The target is a gamma-glutamylcyclotransferase family protein from an Alphaproteobacteria bacterium.

Target sequence: MHNIFVYGTLKRGYPNFDTGMGGTAFVGAYRTVELYPLVIGGPWLSPNLIDEPGVGHQVTGEIFTATDEAVEFLDHFEMTHIAIGYRRVERSFEALDGDTVTTAWVYVRDRENIDGAIEELTDTYPLDQRYIIPSKRPKT

Starting nanobody (VHH), numbered sequentially: DVQLQESGGGLVQAGGSLRLSCAASGSISDFLVVGWWRQAPGKEREFVARILQGIFINLADSVKGRFTISIDSAENTLALQMNRLKPEDTAVYYCFAGGDEGYWGQGTQVTVSS

All structures and outcomes below are computational predictions, and none has been tested experimentally.

## Mutant 1: F56L

The F56L replacement sharply reduces predicted affinity. Phe56, in the binder's CDR2, lies against target Glu72, Phe73 and His76, whereas the leucine mutant cannot be placed reliably on the target. A flat aromatic ring may cover this surface better than a smaller, branched side chain. Phe56 stays.

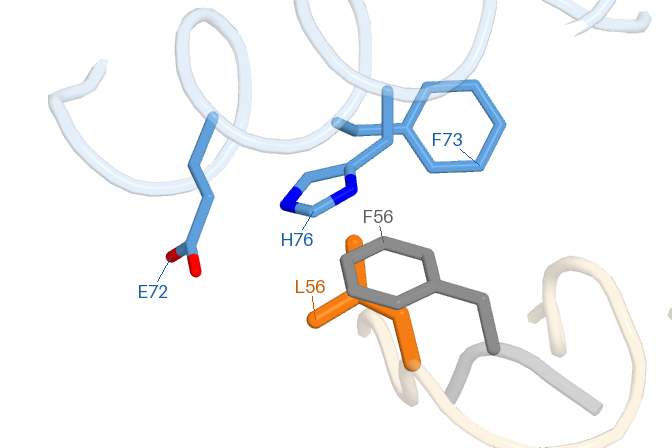
F56L beside target Glu72, Phe73 and His76, with the old side chain in gray, the new one in orange and target residues in blue. The close-ups each come from a single predicted structure, whose polar contacts are dashed; the discussion ignores those that don't recur across predictions.

## Mutant 2: N58L

The N58L mutant is expected to bind much less tightly than the best design so far, still the starting sequence. Asn58 in CDR2 hydrogen-bonds to the backbone of target Glu69 and rests on Phe73. Leucine cannot form that bond, but the mutant's position on the target is too uncertain to establish a cause. Asn58 is retained.

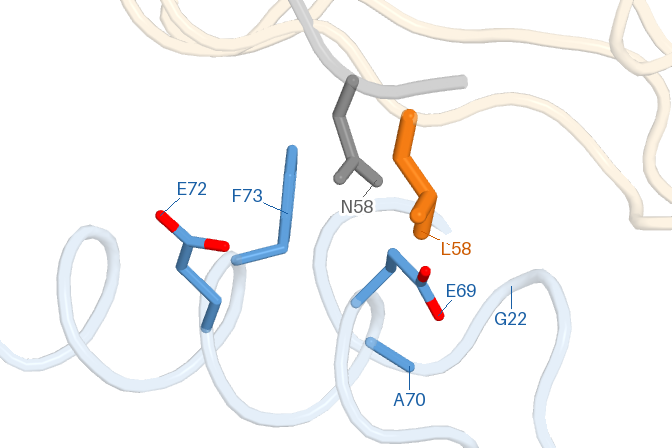
N58L with target Gly22, Glu69, Ala70, Glu72 and Phe73.

## Mutant 3: G98P

For G98P, the computed verdict is a gain. Gly98 in CDR3 only grazes target Thr19, and proline just brushes Thr19 and Ser135. Elsewhere, binder Arg50 gains a hydrogen bond to the Thr19 backbone and Trp104 meets target Asp18, while binder Phe47, Leu52 and Asp61 lose contact with Gly23, Phe73 and Glu69, respectively. Proline restricts the backbone, so the benefit may come from holding CDR3 in a suitable shape. G98P is carried forward.

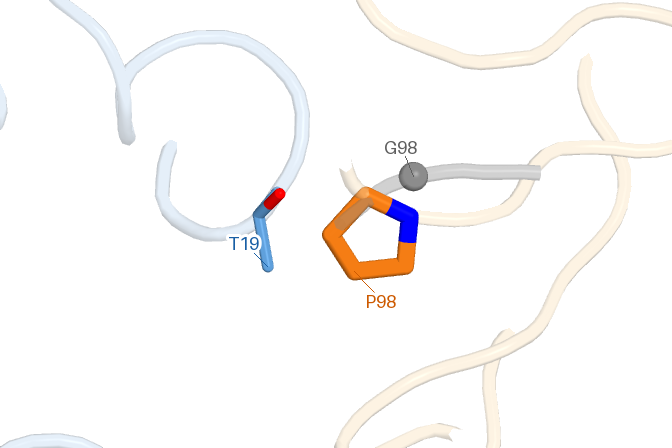
G98P near target Thr19.

## Mutant 4: V33K

V33K, in the binder's CDR1, greatly weakens predicted binding. Valine sits against target Thr19 and Phe73, and with lysine no dependable arrangement of the complex emerges. A long, charged side chain is probably hard to accommodate in this largely nonpolar spot. Val33 stays.

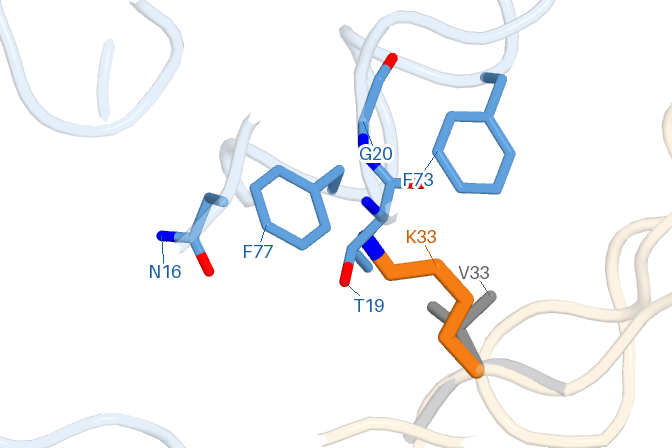
V33K, overlaid on the earlier design's pose, with target Asn16, Thr19, Gly20, Phe73 and Phe77.

## Mutant 5: E101D

Predicted affinity is essentially unaltered by E101D. Glu101 in CDR3 hardly reaches target Asp18, and the shorter aspartate makes no persistent contact. The charge is conserved and there is little interaction to lose, consistent with a peripheral position. The replacement is not adopted.

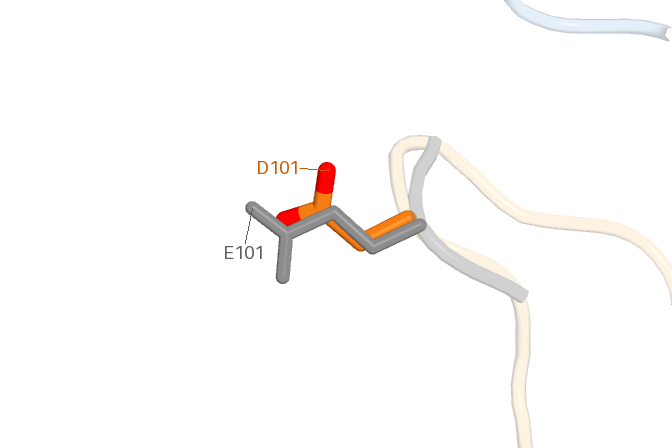
E101D, with no target residue close enough to be drawn.

## Mutant 6: L52A

The L52A replacement strongly lowers predicted affinity. Leu52 in CDR2 nestles against target His76 and Phe77, while the alanine mutant has no well-defined binding mode. A methyl group probably leaves this aromatic patch uncovered. Leu52 is kept.

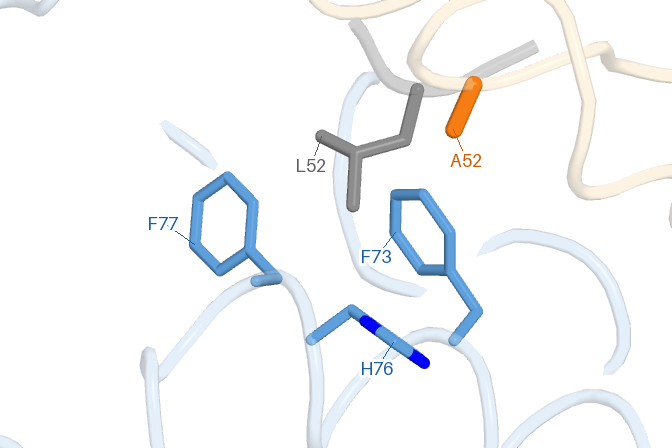
L52A with target Phe73, His76 and Phe77.

## Mutant 7: L32E

The L32E mutant should bind more tightly than the best design so far, according to the prediction. Leu32 in CDR1 contacts target Phe77 and Pro134. Glutamate gives up Phe77, keeps Pro134 and adds a hydrogen bond to the Ser135 backbone. Its methylene groups can still lie against proline while its carboxylate accepts the bond, which plausibly outweighs the lost hydrophobic contact. L32E joins G98P.

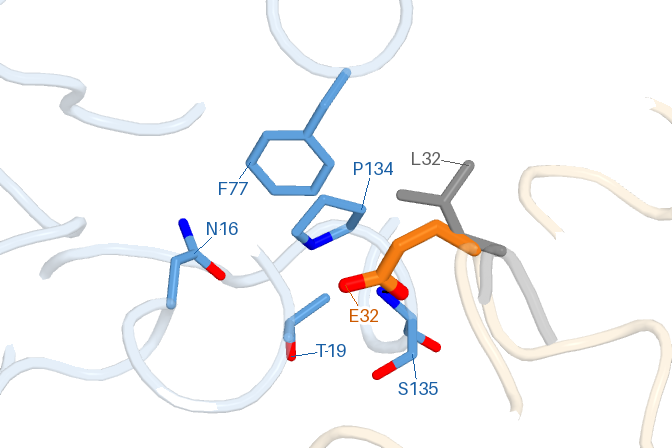
L32E with target Asn16, Thr19, Phe77, Pro134 and Ser135.

## Mutant 8: R50T

R50T comes out as a loss in the calculation. Arg50 in CDR2 hydrogen-bonds to the backbones of target Thr19 and Gly22 and lies against Gly22 and Phe73. Threonine retains only the Phe73 contact. Binder Asn58 picks up a bond to the Gly22 backbone and Phe47 regains Gly23, but these apparently do not make up for arginine's reach and multiple hydrogen-bond donors. Arg50 stays.

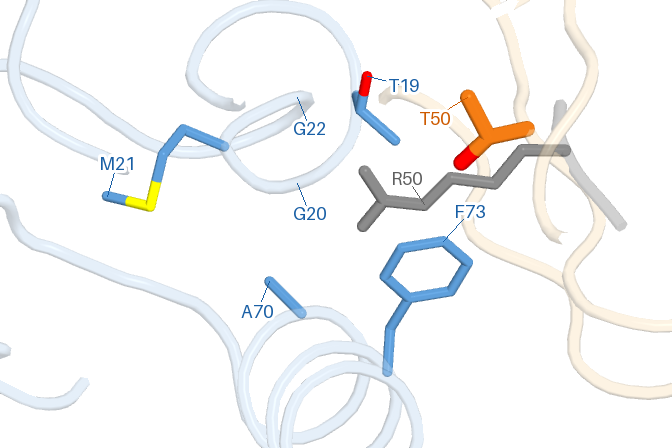
R50T with target Thr19, Gly20, Met21, Gly22, Ala70 and Phe73.

## Mutant 9: E32F

E32F in CDR1 weakens modelled binding. Phenylalanine contacts target Phe77 and Pro134, as leucine did, but lacks glutamate's hydrogen bond to Ser135. Its neighbors also suffer: binder Phe31 leaves Ser135, and Val33 leaves Phe73 and Phe77. Both hydrophobic residues tried here fare worse than glutamate, suggesting that the backbone bond is worth more than extra nonpolar surface. Glu32 is retained.

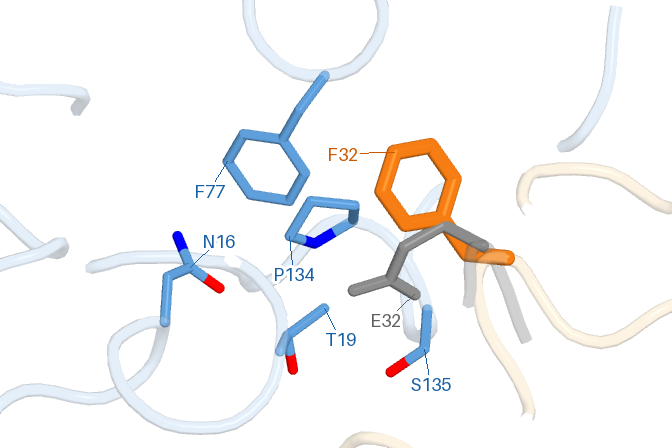
E32F with target Asn16, Thr19, Phe77, Pro134 and Ser135.

## Mutant 10: L52D

Predicted affinity is severely compromised by L52D. Where leucine covers target His76 and Phe77, aspartate contacts Phe73 and His76 and hydrogen-bonds to the latter. Binder Arg50 also gains a bond to the target's Gly20 backbone. These additions probably cannot offset losing Phe77 and placing a charge among aromatic rings. Together with L52A, this points to a need for hydrophobic bulk, and Leu52 stays.

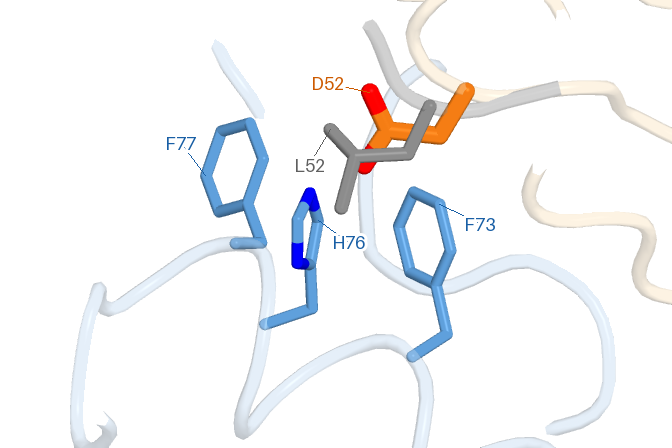
L52D with target Phe73, His76 and Phe77.

## Mutant 11: P98I

The P98I replacement markedly reduces predicted affinity. Pro98 in CDR3 only skims target Thr19, Ile133 and Ser135, yet the isoleucine mutant finds no reliable placement. Such light contacts do not explain the drop. Since proline also outperforms glycine, its constraint on the loop may be what matters. Pro98 is kept.

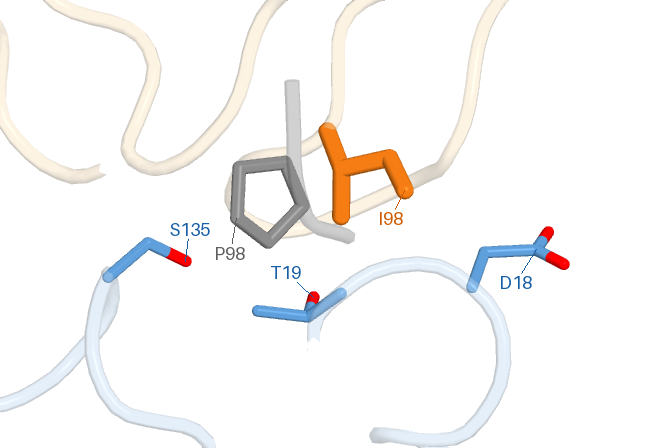
P98I with target Asp18, Thr19 and Ser135.

## Mutant 12: D100S

The D100S mutant is expected to bind less tightly than the best design so far. Asp100 in CDR3 forms a salt bridge with target Lys136. Serine still hydrogen-bonds to that lysine but is neutral, so the loss likely reflects the missing charge attraction. Asp100 stays.

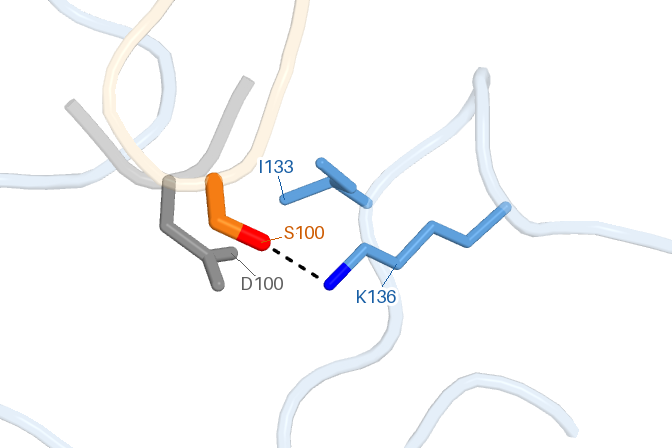
D100S with target Ile133 and Lys136.

## Mutant 13: F31W

For F31W, the computed verdict is a large loss. Phe31 in CDR1 rests on target Ser135, whereas tryptophan holds no stable contact. Binder Pro98 settles against Ser135 instead, and Lys64 no longer lies against target Glu69. The larger ring may fit poorly, although these few changes do not fully account for the size of the effect. Phe31 is retained.

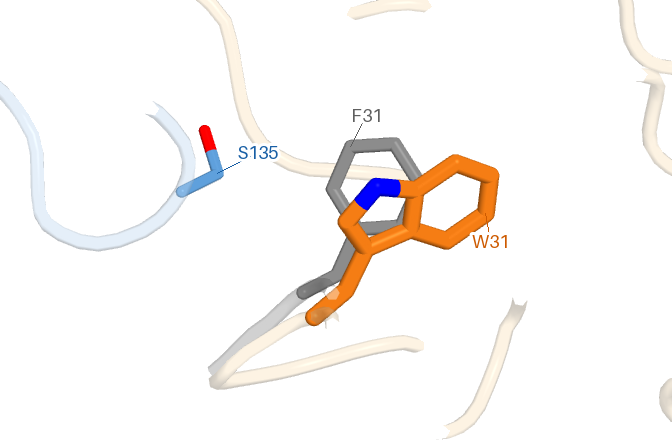
F31W near target Ser135.

## Mutant 14: N58L

N58L, now made alongside G98P and L32E, greatly strengthens predicted binding. Leucine gives up asparagine's hydrogen bond to the target's Glu69 backbone but spreads across Glu69, Ala70 and Phe73, a helical surface that plausibly suits a nonpolar side chain. Binder Arg50 shifts its packing from target Gly22 to Gly20 and adds a backbone bond there, and Phe47 regains Gly23. Binder Lys64 packs less closely with Glu69, while Asp61 is no longer near that like charge.

The same replacement fared very poorly in the starting sequence. One or both intervening changes may position the binder so that leucine fits, but their roles are not separated. N58L is carried forward.

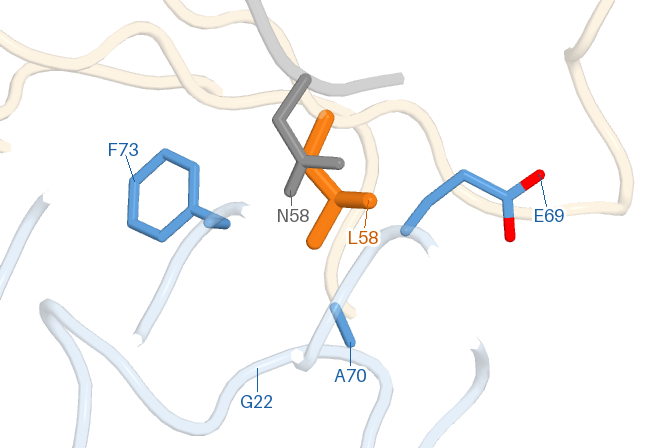
N58L with target Gly22, Glu69, Ala70 and Phe73.

## Mutant 15: G99D

Predicted affinity is diminished by G99D. Gly99 in CDR3 lightly touches target Pro15 and Ile133, and aspartate is just as loosely associated with Ile133 and Ser135. Binder Arg50 regains packing with Gly22, but Asp30 loses its salt bridge to target Lys139. The loop may need glycine's flexibility or small size, and the added charge finds no partner. Gly99 stays.

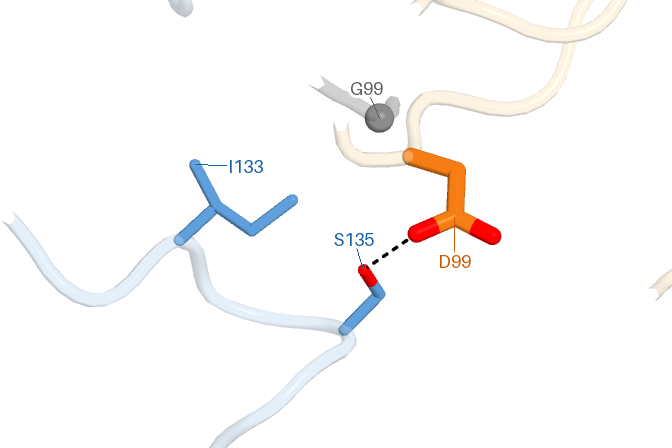
G99D with target Ile133 and Ser135.

## Final design and target preferences

The best design overall is L32E/N58L/G98P. It has a confidently modelled interface and is predicted to bind far better than the starting nanobody.

Final sequence: DVQLQESGGGLVQAGGSLRLSCAASGSISDFEVVGWWRQAPGKEREFVARILQGIFILLADSVKGRFTISIDSAENTLALQMNRLKPEDTAVYYCFAPGDEGYWGQGTQVTVSS

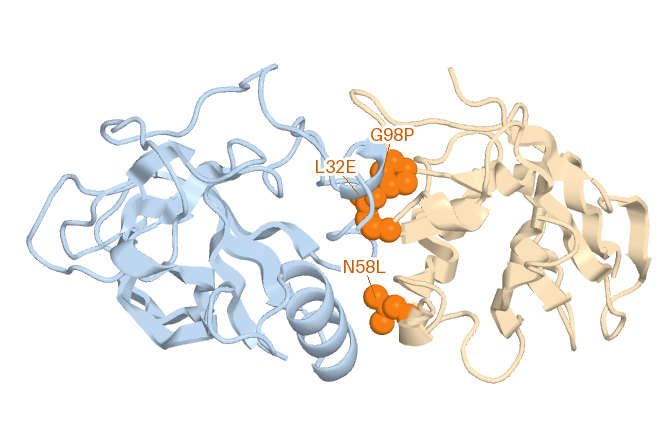
The final complex, with the target in pale blue, the binder in pale orange and side chains that differ from the start as orange spheres.

The predictions favor hydrophobic coverage of the target surface around Phe73, His76 and Phe77. The binder supplies it with compact Val33, bulkier Leu52 and aromatic Phe56, extended toward Glu69 and Ala70 by Leu58 when Glu32 and Pro98 are present.

Around this patch, they favor polar groups with specific partners. Binder Arg50 reaches the backbone of target Thr19, Gly20 and Gly22, Glu32 bonds to the Ser135 backbone, and Asp100 pairs with Lys136. Salt bridges from binder Asp30 to Lys139 and Lys64 to Glu69, and packing by Trp37, Phe47, Phe96 and Trp104 on the target's Asp18–Gly23 loop, also appear but are not probed directly. Phe31 is preferred against Ser135, and Pro98 and Gly99 probably serve the shape of CDR3.

The predictions argue against charge at binder positions 33 and 52, smaller side chains at 50, 52 and 56, a hydrophobic residue at 32, a larger ring at 31, isoleucine at 98, aspartate at 99 and loss of the charge at 100. They also favor revisiting a rejected replacement once other parts of the interface have changed.